Substitutions in a nanobody against an ArsR-type helix-turn-helix protein

Target, from an HTH arsR-type domain-containing protein of Psittacicella: MDIAKFSEIASALANENRVKIMSFIAEHGEQCAQGLLEHFHFSQPTMSQHIRVLRQSQLLIMRKEGRWQFFAINTALLNEFNAFIKTRMIDPISLEDLNPAFVNRLKFDYQKKSK

Starting nanobody: QVQLVESGGGLVQAGDSLRLSCAASGRTFSNHGMGWFRQALGKEREFVAVISPRRGRTYYTDSVKGRFTISRDNAKNTVYLQMNSLKPEDTAVYYCARQFFSPKDGYDKEKHYMYWGQGTQVTVSS

In silico complex, binder last:
């Protein structure tokens, strides 16, 4: 995942309703737009716009079943997004840069256990 | 395209147990709720039980609570109904059904189920 793709996904998630839609689908399984509309206080055009944004970022995968479109979480993409934060934003921070006293206690405890 | 096939029905005596199975074909079984309905002769089809996707939350009609248990095995694409302490009033054709989506209300309403099996007969003699 490159920075441009990461930014696209972050932008798609920068809306409370889209985060709620993603969480609902994760909890309740794949949904069509009609099923989502039963649980949200907005119009069909608004739901369609949210689904479009989530699909364009590939956060939602669409599957056809008869005349219906079902939307499911792209879990592989979410795992990549999560790993990007860890690898690029968390792991480069040195333990010594965070809290020298805490790091010294961790080093002391580790040495005591390994002996 | 989803096909549902029930099995395990039969003739039993009051107090006996039966286990119904519903094999689902097609993709995404684990992403949808599964339910059981039943229809006695001359009556409307009625809700029996449902199990949600993901967390496996279960709901039952009052007349079967404590006697029937719905479960699912996502690896086998199969939903089960364990029926204990059977009564003559449990006599019906039992149908497996897949939810269309997770409804806000009316998990017991037929309109929320998209696919239906052909049914399996359960007959409980006194």
């Amino acid at each position: 995942m490159d920075i441009a793709k990461f930014s696209e996904i972050a932008s798609a998630l920068a809306n409370e309703n889209r985060v709620k839609i993603m969480s609902f689908i994760a909890e309740h399984g794949e949904q069509c737009a009609q099923g989502l509309l039963e649980h949200f206080h907005f119009s069909q055009p608004t739901m369609s716009q949210h689904i479009r944004v989530l699909r364009q970022s590939q956060l939602l995968i669409m599957r056809k079943e008869g005349r219906w479109q079902f939307f499911a979480i792209n879990t592989a993409l979410l795992n990549e997004f999560n790993a990007f934060i860890k690898t690029r934003m968390i792991d480069p921070i040195s333990l010594e840069d965070l809290n020298p006293a805490f790091v010294n206690r961790l080093k002391f405890d580790y040495q005591k256990k390994s002996k | 395209q989803v096909q549902l096939v029930e099995s395990g029905g039969g003739l039993v005596q009051a107090g006996d147990s039966l286990r119904l199975s519903c094999a689902a074909s097609g993709r995404t079984f684990s992403n949808h709720g599964m339910g059981w309905f039943r229809q006695a002769l001359g009556k409307e089809r009625e809700f029996v039980a449902v199990i949600s996707p993901r967390r496996g939350r279960t709901y039952y009609t009052d007349s079967v609570k404590g006697r029937f248990t719905i479960s699912r095995d996502n690896a086998k694409n199969t939903v089960y109904l364990q029926m204990n302490s059977l009564k003559p009033e449990d006599t019906a054709v039992y149908y497996c059904a897949r939810q269309f989506f997770s409804p806000k209300d009316g998990y017991d309403k037929e309109k929320h189920y998209m696919y239906w099996g052909q049914g399996t007969q359960v007959t409980v003699s006194s």

The site combined helical surface, a loop and neighboring strands. The nanobody's CDR1 lay against target Glu30, Arg63 and Phe70, while arginines in CDR2 gathered around target Glu27. CDR3 stretched from target His28, Cys32, Glu38 and His39 to the strand residues Glu65 and Trp68. Numbering is sequential along each chain and follows no antibody scheme.

All structures and outcomes here were computed, and none was confirmed by experiment. Each design was made by substitution in the best nanobody so far, and only improvements were carried forward.

1. Pro53Glu + Arg55Tyr altered CDR2, where Pro53 had rested on target His28 and Arg55 had formed a salt bridge with target Glu27. The pair was computed to be unfavorable. No reliable pose emerged, but removing a positive charge and adding a negative one near a glutamate may have spoiled the electrostatic match.

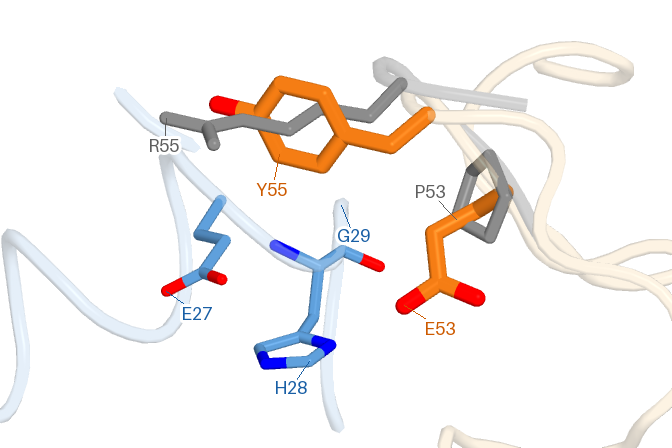
Pro53Glu + Arg55Tyr beside target Glu27, His28 and Gly29, with old side chains in gray, new ones in orange and target residues in blue. In every panel, a dashed line is a polar contact in that particular model; the discussion ignores those that don't recur across predictions.

2. Arg55Gly + Asp105Tyr replaced the same partner of target Glu27, together with a CDR3 aspartate that had no steady contact. Predicted affinity decreased. The nanobody could not be placed with confidence; loss of the salt bridge was a plausible cause, although the substitutions were not separated.

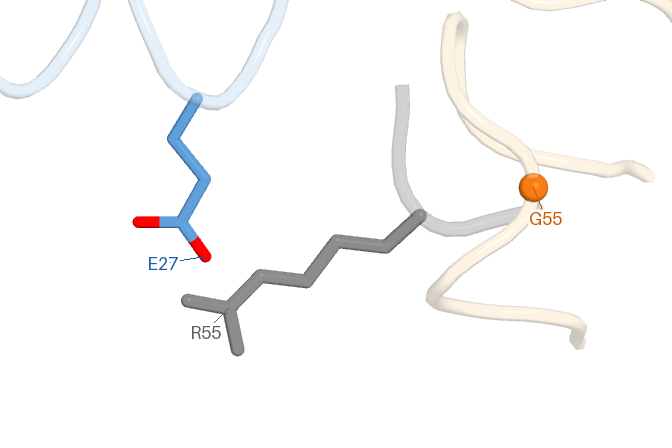
Arg55Gly beside target Glu27.

3. Phe101Arg exchanged a CDR3 ring that had lain against target Cys32, Gly35 and Glu38. The calculation disfavored it and left the binding geometry uncertain. Despite the nearby glutamate, this patch probably suited a broad aromatic ring better than a flexible cation.

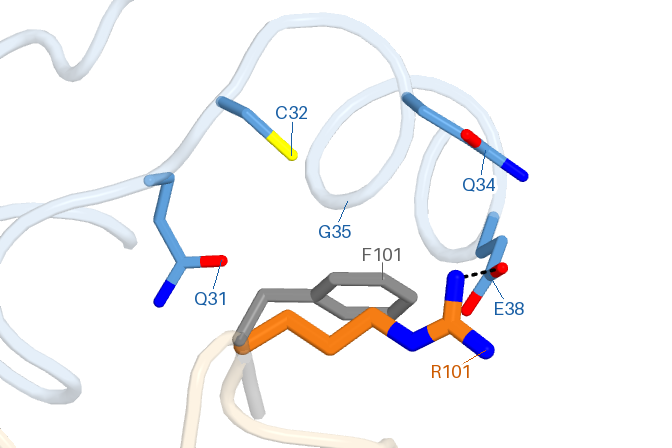
Phe101Arg with target Cys32, Gly35 and Glu38.

4. Arg98Lys + Pro103Glu changed CDR3, where Arg98 had paired with target Glu65 while lying near the like-charged Arg63, and Pro103 had grazed target Glu38 and His39. The combination was computed to be unfavorable, and gave no dependable pose. Lysine may have lacked arginine's geometry, or the new glutamate may have repelled Glu38.

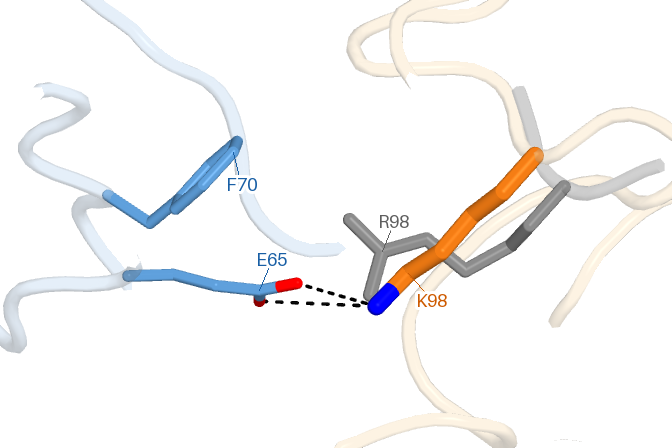
Arg98Lys near target Glu65 and Phe70.

5. Phe101Val + Ser102Asn replaced the ring over target Cys32, Gly35 and Glu38 and the serine next to it. Ser102 had hydrogen-bonded to the backbone of target His28 and, through its own backbone, to target Gln31 and His39. Predicted affinity fell. The new contacts could not be assigned, though valine was possibly too small to cover the same surface.

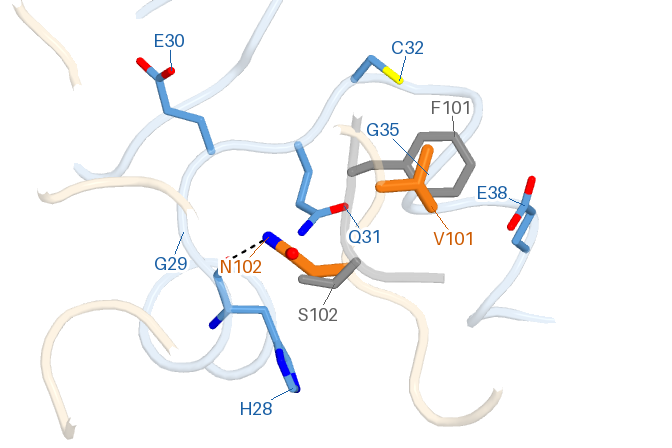
Phe101Val + Ser102Asn with target His28, Gln31, Cys32, Gly35 and Glu38.

6. Phe100Ile + Phe101Tyr changed adjacent rings, the first on target Trp68 and the second on target Cys32, Gly35 and Glu38. The calculation strongly favored this design, which became the best so far. Ile100 touched target Phe70 as well as Trp68. Tyr101 kept the old ring's contacts, reached target Gln34 and Trp68, and hydrogen-bonded to Gln34 and Glu38. Wider packing and the added hydroxyl probably outweighed losses elsewhere, including the hydrogen bond from nanobody Thr28 to target Arg63, but neither substitution could be credited alone.

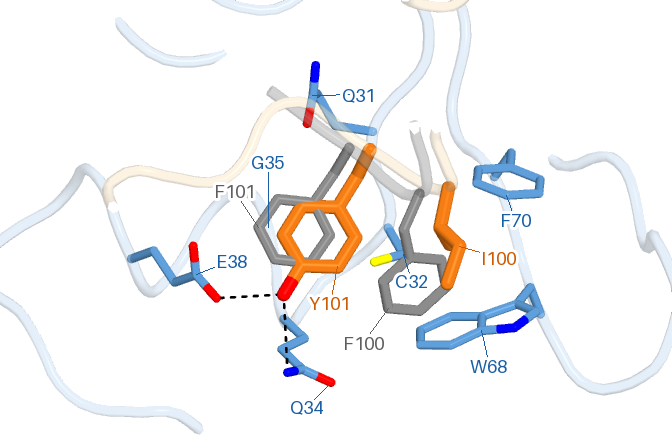
Phe100Ile + Phe101Tyr among target Cys32, Gln34, Glu38, Trp68 and Phe70.

7. Thr28Val removed the hydroxyl from a CDR1 residue that leaned on target Arg63. Predicted affinity was essentially unchanged, and threonine was retained. Valine only brushed Arg63, and nanobody Tyr101 lost its packing against target Gln34, which suggested that neither contact was decisive.

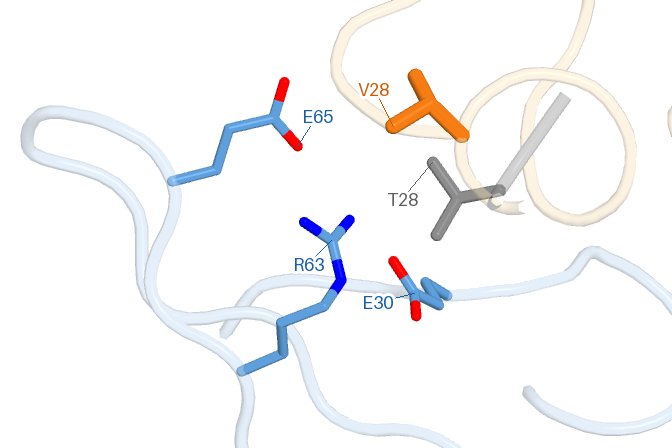
Thr28Val near target Glu30, Arg63 and Glu65.

8. Asn31Asp + Ile100Pro replaced an asparagine bonded backbone to backbone with target Glu30, and the isoleucine on target Trp68 and Phe70. The design was disfavored by the calculation. Asp31 still hydrogen-bonded to the Glu30 backbone but brought like charges together. Pro100 kept only Trp68, and nanobody Ser102 lost its bond to target His28. Repulsion, reduced packing or both could have been responsible.

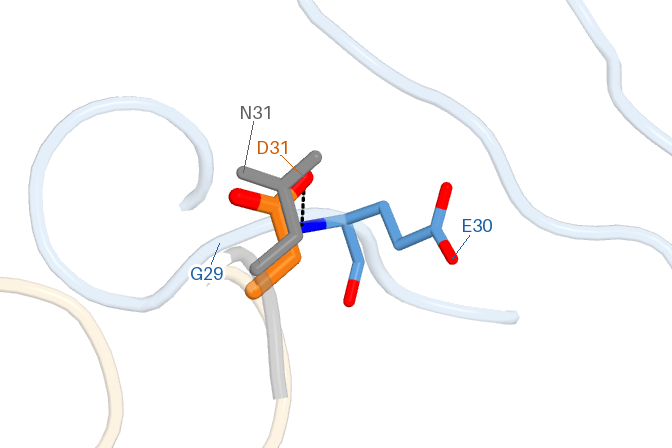
Asn31Asp beside target Gly29 and Glu30.

9. His32Leu exchanged a CDR1 histidine that had hydrogen-bonded to target Glu30 and rested against target Phe70. Predicted affinity decreased sharply, and no trustworthy pose remained. Histidine presumably served both neighbors with its flat, polar ring, whereas a leucine side chain cannot form hydrogen bonds.

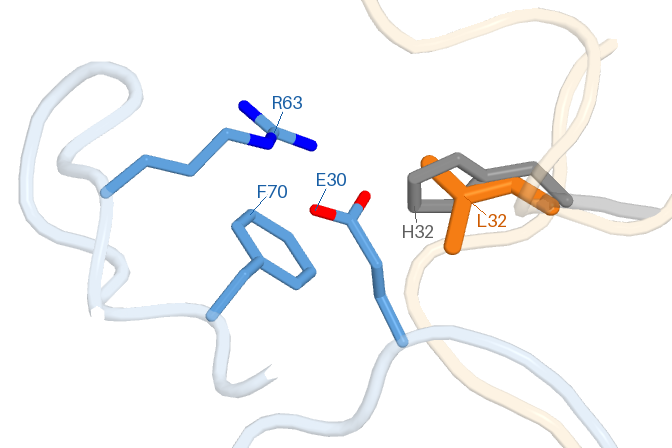
His32Leu with target Glu30, Arg63 and Phe70.

10. Ser102Leu replaced the serine hydrogen-bonded to the backbone of target His28. It was computed to be favorable and was carried forward. Leucine gave up that bond, kept the main-chain bonds to target Gln31 and His39, and settled against target Phe24, His28 and His39. Burying a nonpolar side chain among these rings apparently more than repaid the loss.

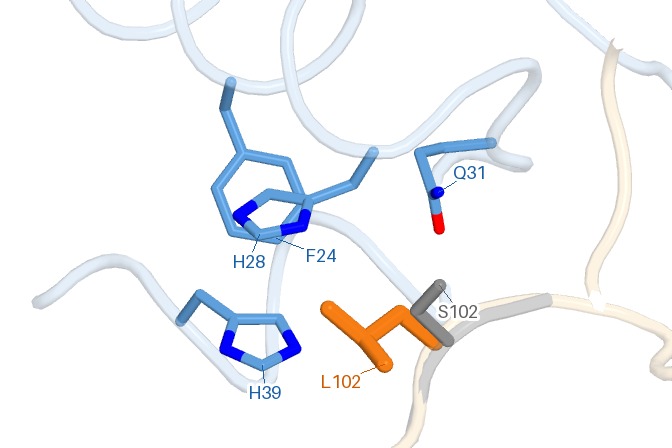
Ser102Leu among target Phe24, His28, Gln31 and His39.

11. Thr28Gly + Pro103Thr changed the threonine on target Arg63 and the proline at the fringe of target Glu38 and His39. The calculation strongly disfavored the pair. Both new residues made only glancing contact, and the contacts did not explain so large an effect. Greater loop flexibility was one possibility, since both substitutions free the backbone.

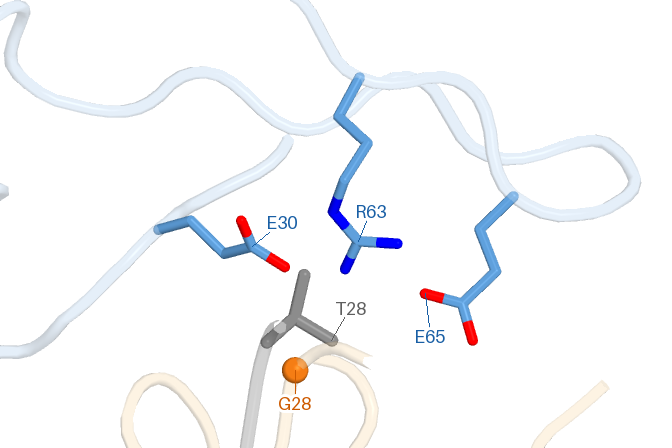
Thr28Gly near target Glu30, Arg63 and Glu65.

12. Arg55Gln + Arg98Val replaced the arginines paired with target Glu27 and Glu65, respectively. Predicted affinity decreased. Gln55 scarcely reached Glu27, and Val98 made no lasting contact. Nanobody Arg27 formed new salt bridges with target Glu30 and Glu65, but these seemingly did not make up for the original pairings.

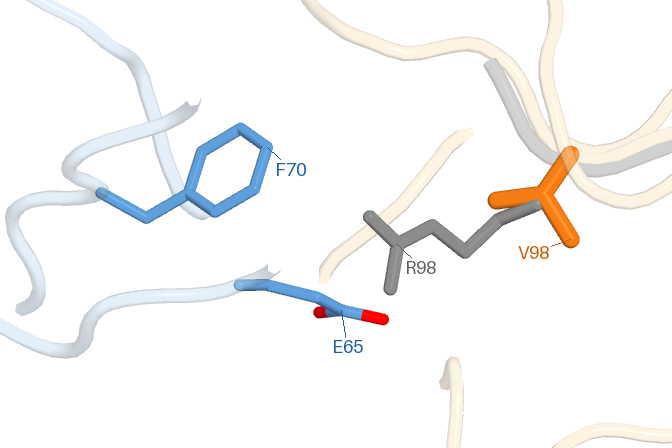
Arg98Val near target Glu65 and Phe70.

13. Ile100Pro + Leu102Val altered the residue on target Trp68 and Phe70 and the one among target Phe24, His28 and His39. The result was computed to be highly unfavorable, with no well-defined pose. Both replacements had less reach toward the target's rings, and proline may also have distorted CDR3.

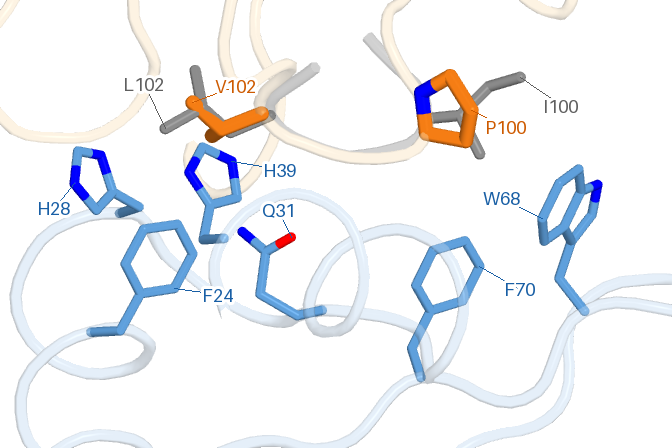
Ile100Pro + Leu102Val with target Phe24, His28, His39, Trp68 and Phe70.

14. Thr28Gln + Tyr115Lys changed the threonine against target Arg63 and a CDR3 tyrosine hydrogen-bonded to target Glu65. Predicted affinity increased, making this the best design so far. Gln28 stayed against Arg63, while Lys115 formed a salt bridge with Glu65. Nanobody His32 gained packing against target Glu30, and nanobody Met114 left target Trp68. The new charge pair was a likely contributor, though it was not tested alone.

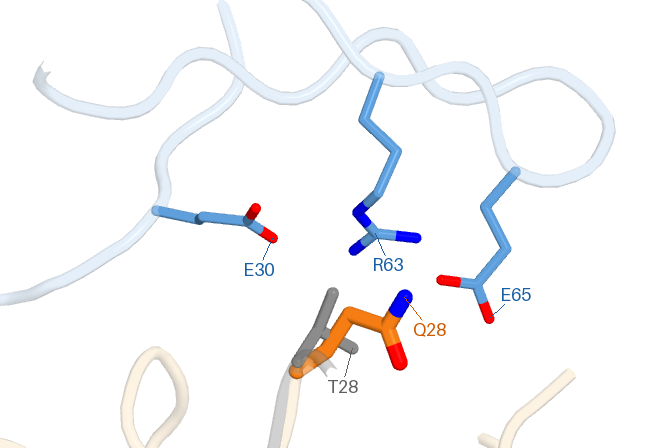
Thr28Gln near target Glu30, Arg63 and Glu65.

15. Tyr101His exchanged the ring that covered target Cys32, Gln34, Gly35, Glu38 and Trp68. It was strongly disfavored by the calculation. Histidine touched only Cys32 and Gly35, and the hydrogen bonds to Gln34 and Glu38 disappeared. The smaller ring probably could not span the patch as tyrosine and its hydroxyl had.

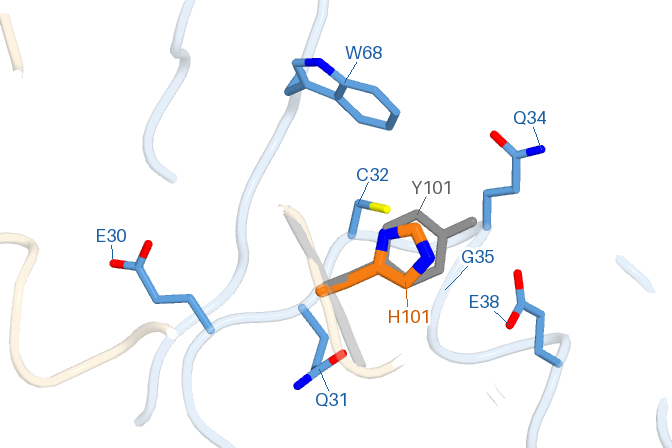
Tyr101His among target Cys32, Gln34, Gly35, Glu38 and Trp68.

The best design overall was design 14, which carried Thr28Gln + Phe100Ile + Phe101Tyr + Ser102Leu + Tyr115Lys. Its interface was modelled with confidence, and its predicted affinity was far above that of the starting nanobody.

Final nanobody: QVQLVESGGGLVQAGDSLRLSCAASGRQFSNHGMGWFRQALGKEREFVAVISPRRGRTYYTDSVKGRFTISRDNAKNTVYLQMNSLKPEDTAVYYCARQIYLPKDGYDKEKHYMKWGQGTQVTVSS

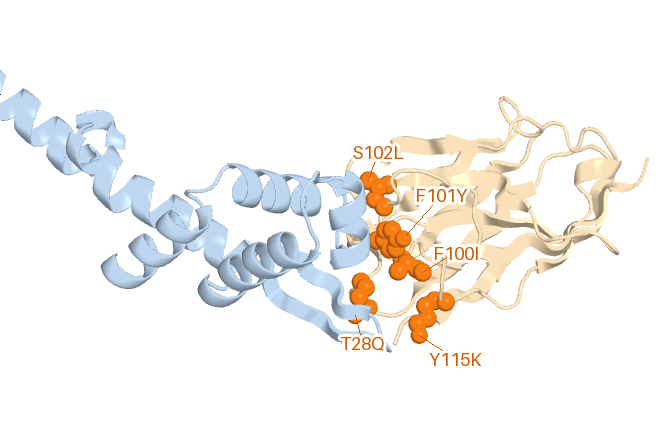
The whole final complex, with the target in pale blue, the nanobody in pale orange and side chains that differ from the start as orange spheres.

Against this target, the predictions favored a CDR3 with isoleucine at 100 against target Trp68 and Phe70, tyrosine at 101 to pack broadly and hydrogen-bond to target Gln34 and Glu38, and leucine at 102 among target Phe24, His28 and His39. Around this core they favored polar or positive partners for the target's glutamates: nanobody Asn31 and His32 for Glu30, the CDR2 arginines for Glu27, and nanobody Arg98 and Lys115 for Glu65. Nanobody position 28 was more permissive, accommodating threonine, valine or glutamine.

The clearest things to avoid, each disfavored on its own, were arginine or histidine at nanobody position 101 and leucine at 32. With less certainty, because the substitutions came in pairs, the predictions also argued against placing acidic residues near the target's glutamates, replacing nanobody Arg55 or Arg98, introducing proline at 100 or valine at 101 or 102, and loosening the loops at 28 and 103.